User: A lone histidine sits among the many charged residues of this site on UPF0235 protein DvMF_0151, from Nitratidesulfovibrio. How should I read a comparison of nanobody mutants against it?

Target: MGLPDSARPEWAAPAGEGQWAVLVRAVPGARKSACEGTADGRLKVRLAAPAVDNKANKALEEFVASALGMRRNRVRLVSGHTSRLKKLIVESDVEPSWGLLGTCGK

Starting nanobody: EVQLVESGGGVVQPGGSLRLSCAASGFTFSKYVMYWYRQAAGIERELIATIDASGDTNYVDSVKGRFTISRDNSENTMYLQMNSLRAEDTGLYYCARLNRRTGPGMYWGQGTLVTVSS

Predicted complex (target, then binder):
């Protein structure tokens, strides 16, 4: 388990070899997708899509992957497909630069 | 070489139960997030459950409360206990692990068939 130069946010944790969990609270219906910091132990993400269908879930995966500088297929929704409270697995051999999710979309 | 072998599939009536197993070899099983997927005819494989290295579990909504994923790291085996089976649970069930060597694809087993019919 690594100790990065900056503190790991409460919404991120190791999940396995090369895999990292990210807890998200999704807020649908935004004009522009953006990260809005930490809310209740989760990364708050506004999405320019409804949260209740497959397109919103794919948009979330794409937005987080893009924010981390990764291909979309490195981010996978594993829980919360019909909920605003979601869990992603991020696939990376090196711990992601989580600070990139503090400013995404801004 | 990474190998995943599913077993335990069969024919069961609605409301019945099955327990699937996934025997793993060729890697340090205890360090990996493990996945169950299923595939009905004519449909893409869909994720149904995960269990991470610490034993934390996740489920898609359609199986919550009916299916239980578990792992036995001493036996290098993952399980899926499936209760209250429905016709829509019919399909080919796969265990999977991240394939880090070729990017973020998966190593897949060959699958085990579950048929729920009266």
């Amino acid at each position: 388990m690594g100790l990065p130069d900056s503190a790991r946010p409460e919404w991120a944790a190791p999940a396995g070899e090369g895999q990292w969990a990210v807890l998200v609270r999704a807020v649908p219906g935004a004009r522009k997708s953006a990260c809005e910091g930490t809310a209740d132990g989760r990364l708050k993400v506004r999405l320019a899509a409804p949260a209740v269908d497959n397109k919103a879930n794919k948009a979330l995966e794409e937005f987080v992957a893009s924010a981390l500088g990764m291909r979309r297929n490195r981010v996978r929704l594993v829980s919360g497909h019909t909920s605003r409270l979601k869990k992603l697995i991020v696939e990376s051999d090196v711990e992601p630069s989580w600070g990139l999710l503090g400013t995404c979309g801004k | 070489e990474v190998q995943l072998v599913e077993s335990g599939g069969g024919v069961v009536q609605p409301g019945g139960s099955l327990r699937l197993s996934c025997a793993a070899s060729g890697f340090t099983f205890s360090k990996y997030v493990m996945y169950w997927y299923r595939q009905a005819a004519g449909i893409e494989r869909e994720l149904i459950a995960t269990i991470d290295a610490s034993g934390d579990t996740n489920y898609v909504d359609s199986v919550k409360g009916r299916f239980t994923i578990s792992r036995d790291n001493s036996e290098n085996t993952m399980y899926l206990q499936m209760n209250s089976l429905r016709a829509e649970d019919t399909g080919l069930y796969y265990c999977a692990r991240l394939n880090r060597r070729t990017g973020p694809g998966m190593y897949w087993g060959q699958g085990t068939l579950v048929t729920v019919s009266s």

Advisor: Every structure and outcome here is computed, not measured. Each mutant is built on and compared with the incumbent, the best design so far. Numbering is sequential along each chain, with no antibody scheme.

User: Does changing the binder's asparagine 58 to leucine and arginine 100 to lysine weaken or strengthen binding?

Advisor: It weakens predicted binding, so the start stays. In CDR2, Asn58 rests against target Val78, Ser79 and Lys87; in CDR3, Arg100 forms salt bridges with target Glu17 and Asp93. The mutant has no reliable pose, and neither mutation can be blamed alone.

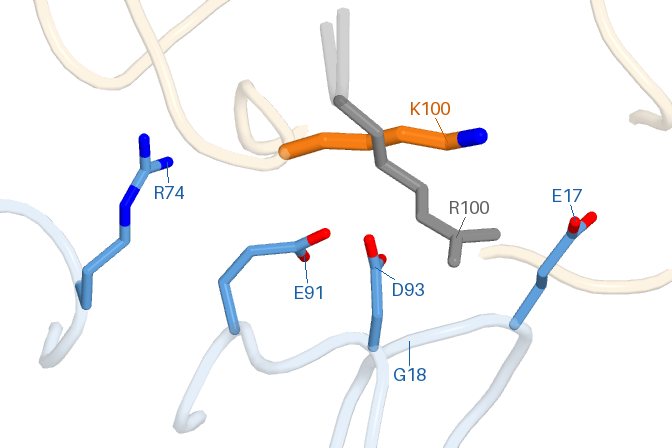
Arginine 100 to lysine, old side chain gray and new orange, with target residues including Glu17 and Asp93 in blue. Each close-up shows one of several predicted models, with close polar atoms joined by dashes; the text counts only contacts that most of the models share.

User: Does the tyrosine 32 to asparagine mutant retain less affinity than the incumbent?

Advisor: No, predicted affinity is about the same, and the incumbent stands. This CDR1 position trades packing against target Glu17 for a glancing contact with Gln19, suggesting the ring contributes little.

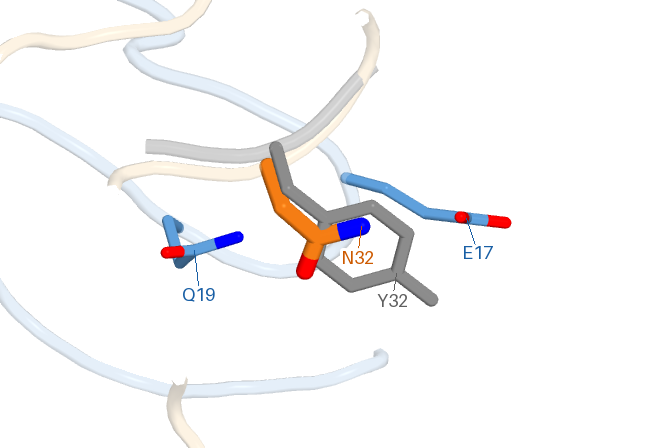
Tyrosine 32 to asparagine, with target Glu17 and Gln19.

User: With leucine 98 to phenylalanine, is binding tighter or looser?

Advisor: Far tighter, by prediction, making this the incumbent. In CDR3, leucine lies against target Gln19 and Glu91, while phenylalanine meets Arg74 and Glu91. Binder Tyr35 also gains a hydrogen bond to that glutamate. A ring may fit between these long side chains better than branched leucine.

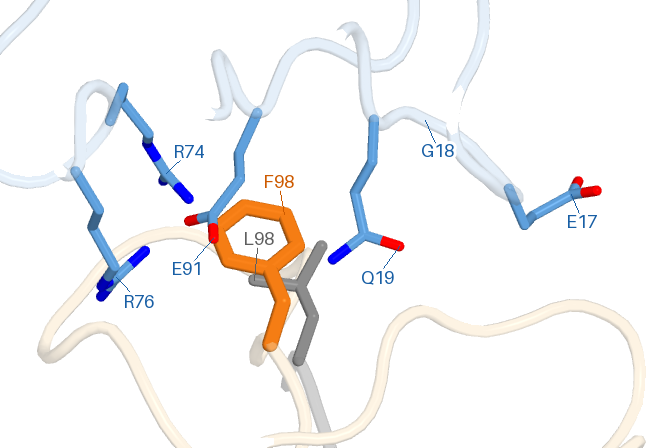
Leucine 98 to phenylalanine, with target Gln19, Arg74 and Glu91.

User: What happens when the binder carries methionine 106 to leucine?

Advisor: Predicted binding stays level, so methionine remains. Either hydrophobic CDR3 side chain leans on target Arg76. Binder Asp61 loses its packing against target Thr82 at no evident cost.

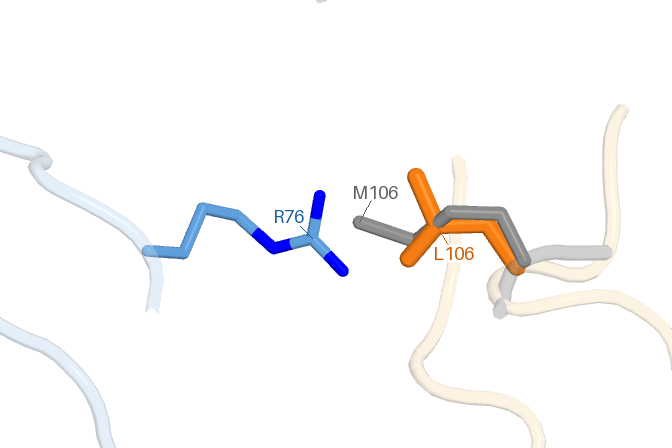
Methionine 106 to leucine, with target Arg76.

User: Would arginine 100 to histidine be a gain or a loss?

Advisor: A predicted loss, so arginine stays. The salt bridges to target Glu17 and Asp93 disappear, and histidine only grazes Arg74 and Asp93. Shorter and mostly neutral, it probably lacks the reach and charge this acidic patch favors.

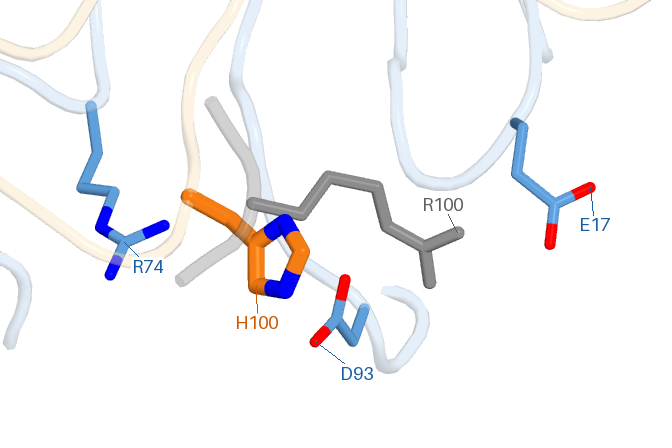
Arginine 100 to histidine, with target Glu17, Arg74 and Asp93.

User: Does asparagine 58 to tryptophan weaken or strengthen binding?

Advisor: It greatly weakens predicted binding and is dropped. Asparagine's place against target Val78, Ser79 and Lys87 may be too cramped for tryptophan, though without a dependable pose that is conjecture.

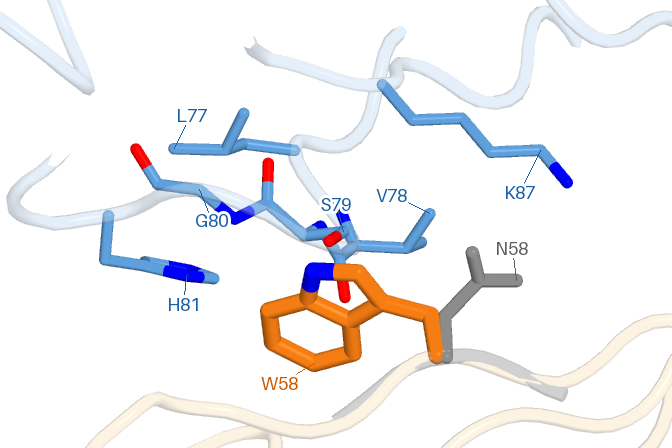
Asparagine 58 to tryptophan, overlaid on the earlier design's pose, with target Val78, Ser79 and Lys87.

User: Does the arginine 101 to tyrosine mutant retain less affinity?

Advisor: No, about the same is predicted, and it is not kept. A faint CDR3 contact with target Arg74 vanishes. Binder Arg100 also lets go of target Glu17, hinting that its bridge to Asp93 can suffice.

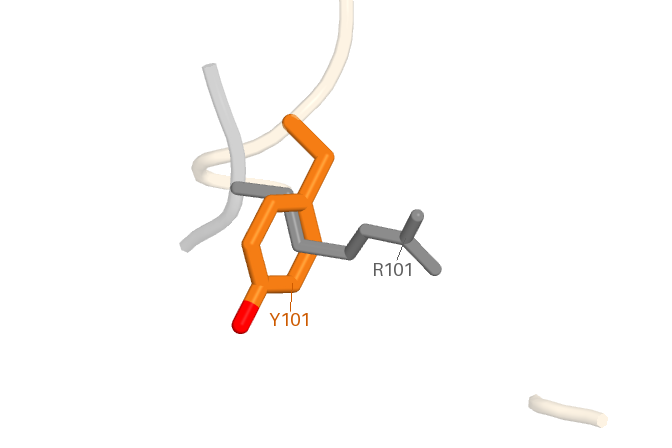
Arginine 101 to tyrosine, with no target residue close enough to draw.

User: With tyrosine 35 to histidine and arginine 100 to serine, is binding tighter or looser?

Advisor: Looser in the model, so both are dropped. Tyr35, in CDR1, hydrogen-bonds to target Gln19 and Glu91 and touches Arg76, whereas histidine merely brushes Val78. Serine reaches target Glu91 but replaces neither salt bridge, and binder Asp61 loses contacts with target Thr82. Either mutation could be responsible.

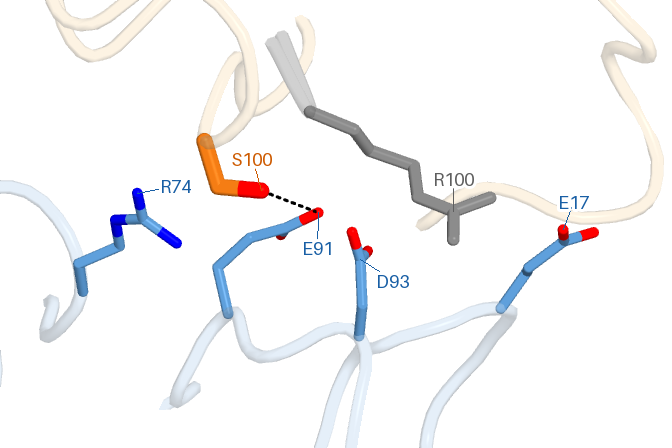
Arginine 100 to serine, with target Glu17, Glu91 and Asp93.

User: What happens with serine 54 to glycine and proline 104 to glycine?

Advisor: Predicted binding improves, and both join the incumbent. Neither old residue holds a steady contact. Now Gly54 in CDR2 skims target Ala15, while the CDR3 backbone hydrogen-bonds to target Arg76 through Gly104 and to target Asn73 through Gly103. Added flexibility may let the loop settle, but neither mutation is tested alone.

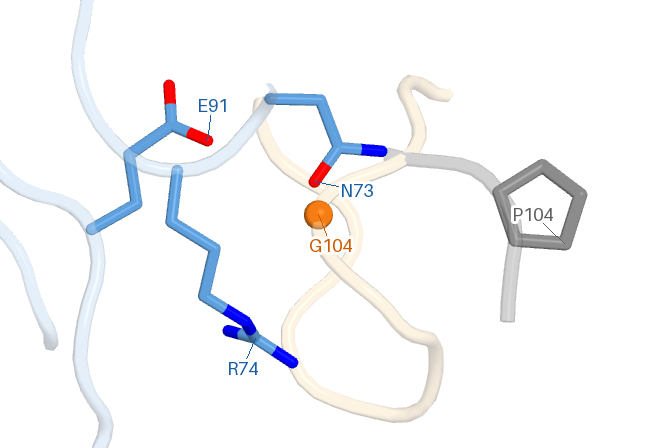
Proline 104 to glycine, the old binder overlaid on the new pose, with target Asn73, Arg74 and Glu91.

User: Would tyrosine 35 to leucine be a gain or a loss?

Advisor: A large predicted loss, so tyrosine stays. The hydrogen bonds to target Gln19 and Glu91 go, and binder Asn58 leaves target Val78. Extra packing by binder Lys31 and Phe98 does not compensate, suggesting that tyrosine's reach and hydroxyl matter.

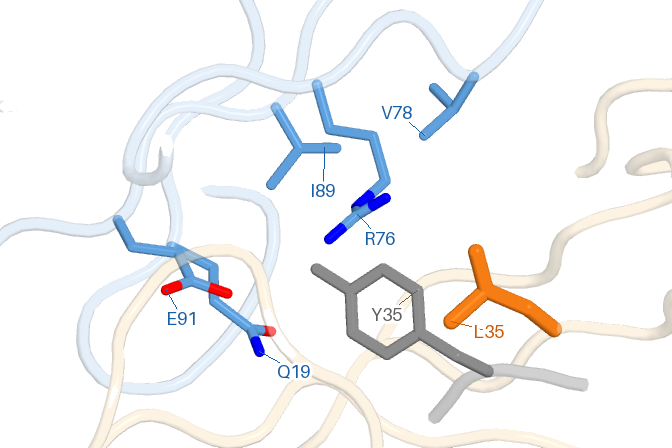
Tyrosine 35 to leucine, with target Gln19, Arg76 and Glu91.

User: Does threonine 102 to serine weaken or strengthen binding?

Advisor: Neither; predicted binding is steady, and threonine remains. This CDR3 residue only grazes target Arg74, so serine probably gives up little by losing touch.

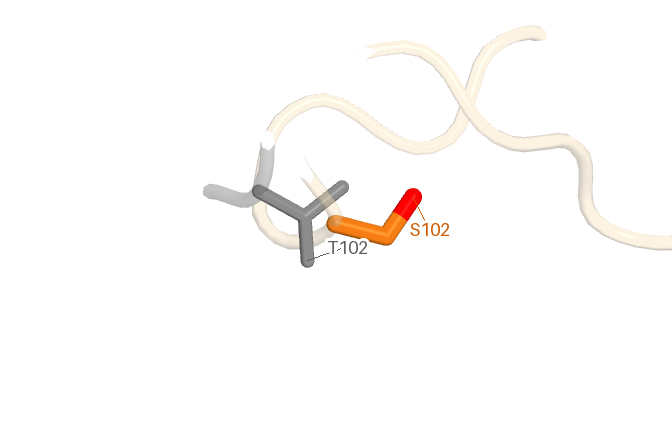
Threonine 102 to serine, with no target residue close enough to draw.

User: Does the mutant with valine 33 to tyrosine and arginine 100 to glycine retain less affinity?

Advisor: Yes, far less is predicted, and both are dropped. Val33, in CDR1, nestles against target Ala15 and Gln19, its backbone bonding to the latter. Tyrosine might crowd that spot, and glycine cannot form arginine's salt bridges, but no trustworthy pose shows what happens.

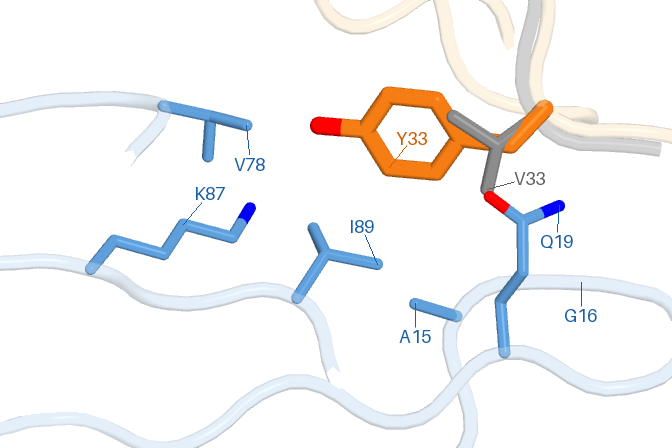
Valine 33 to tyrosine, with target Ala15, Gly16 and Gln19.

User: With tyrosine 32 to phenylalanine and phenylalanine 98 to proline, is binding tighter or looser?

Advisor: Neither; it is modelled about level, and the incumbent stands. Phe32 still meets target Glu17, Pro98 keeps the incumbent's packing against target Gln19 and Glu91, and binder Tyr35 gains contact with target Arg76. In this pairing, position 98 apparently need not be aromatic.

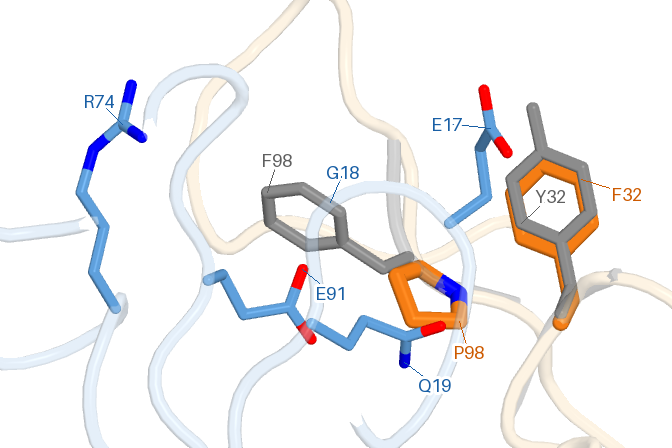
Phenylalanine 98 to proline and tyrosine 32 to phenylalanine, with target Glu17, Gln19 and Glu91.

User: What happens with glycine 103 to leucine?

Advisor: Binding is expected to stay level, so glycine remains. Leucine keeps the backbone bond to target Asn73 and adds packing against Arg71 and Arg74, while binder Arg100 loses packing against target Glu17. These changes may offset each other.

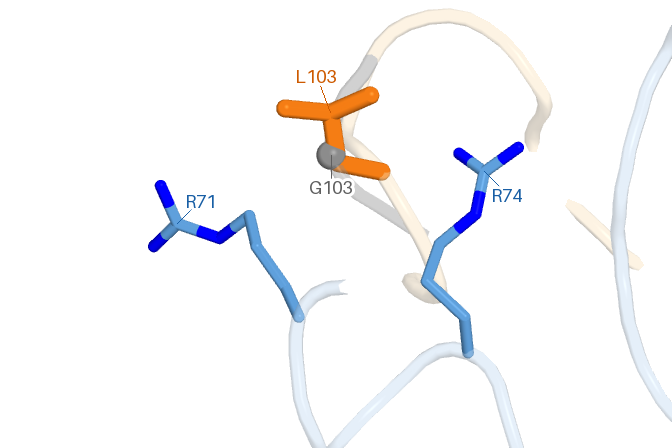
Glycine 103 to leucine, with target Arg71 and Arg74.

User: Would lysine 31 to histidine with threonine 102 to tyrosine be a gain or a loss?

Advisor: Neither, by prediction, and the pair is not kept. In CDR1, histidine preserves the backbone pairing with target Glu17 and adds another hydrogen bond to it, while Tyr102 loses threonine's slight touch on target Arg74. The contacts do not explain why the extra bond brings no gain.

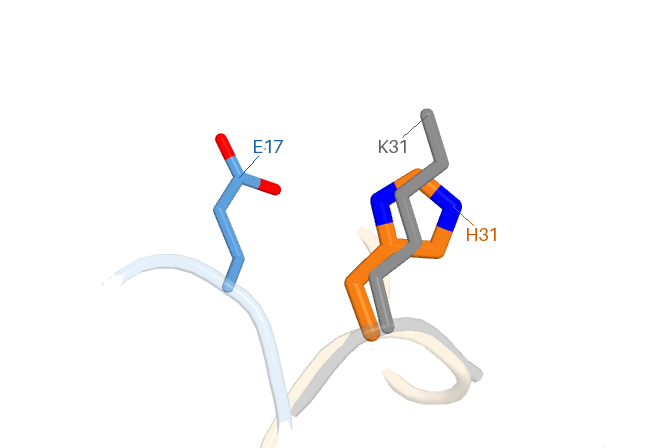
Lysine 31 to histidine, with target Glu17.

User: Does threonine 50 to leucine with tyrosine 59 to phenylalanine weaken or strengthen binding?

Advisor: It sharply weakens predicted binding, so both CDR2 mutations are dropped. Position 50 still meets target Val78, and position 59 loses faint contacts with target Val78 and Ser79. Target Lys87 exchanges a salt bridge with binder Asp56 for a hydrogen bond with binder Asn58. That may contribute, but hardly explains so large a drop.

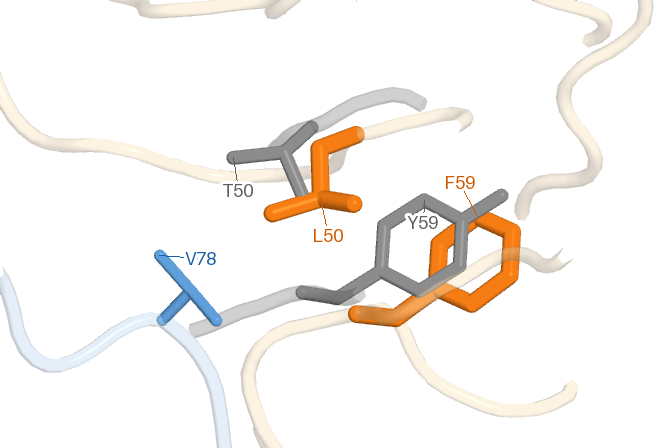
Threonine 50 to leucine and tyrosine 59 to phenylalanine, with target Val78.

User: Does the asparagine 58 to aspartate mutant retain less affinity?

Advisor: No, it is predicted to hold more, and becomes the incumbent. Aspartate keeps the packing against target Val78, Ser79 and Lys87, adding a hydrogen bond to Ser79 and a salt bridge with Lys87. Binder Tyr35 and Leu47 also gain contact with target Arg76. The likely advantage is complementary charge without added bulk.

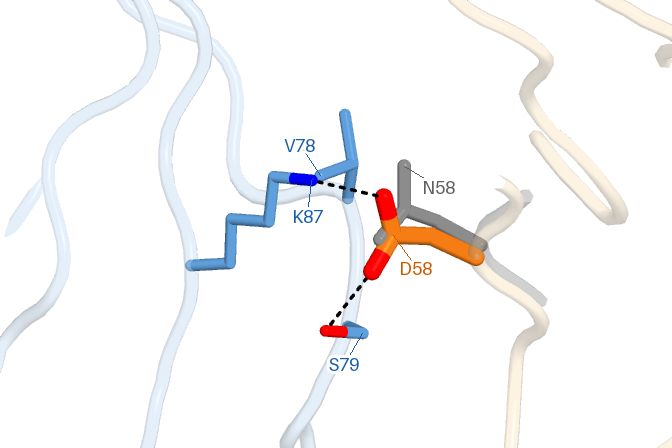
Asparagine 58 to aspartate, with target Val78, Ser79 and Lys87.

User: Which design ranks highest overall?

Advisor: The one combining serine 54 to glycine, asparagine 58 to aspartate, leucine 98 to phenylalanine and proline 104 to glycine. Its interface is confidently modelled, and its predicted binding is far better than the start's.

Its sequence: EVQLVESGGGVVQPGGSLRLSCAASGFTFSKYVMYWYRQAAGIERELIATIDAGGDTDYVDSVKGRFTISRDNSENTMYLQMNSLRAEDTGLYYCARFNRRTGGGMYWGQGTLVTVSS

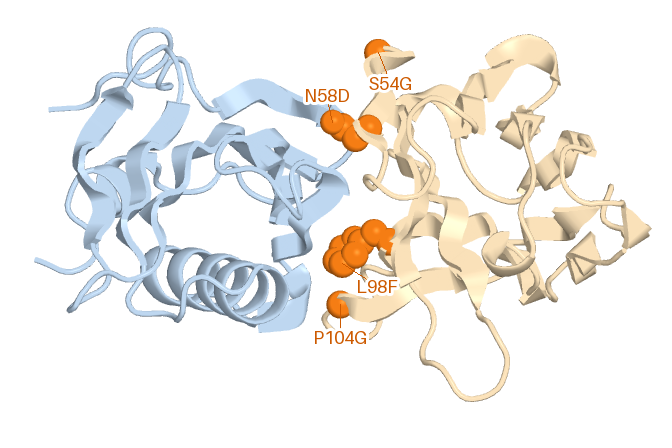
The final complex, target pale blue and binder pale orange, with side chains that differ from the start as orange spheres.

User: What does this target want from a binder?

Advisor: The predictions favor matched charges: arginine at binder position 100 for target Glu17 and Asp93, and a compact aspartate at 58 for target Lys87. They favor tyrosine at 35, bonding to target Glu91, and phenylalanine over leucine at 98, although proline serves alongside Phe32. Glycines at 54 and 104 help as a pair.

Around these, binder Val33 covers target Ala15 and Gln19, binder Leu47 and Thr50 meet target Val78, and framework Val60 and Asp61 reach target His81 and Thr82. Binder positions 31, 32, 101, 102, 103 and 106 tolerate the substitutions tried.

The predictions disfavor tryptophan at 58, leucine at 35 and histidine at 100. Bulkier residues at 33 and 50 also warrant caution, though each appears only alongside another mutation.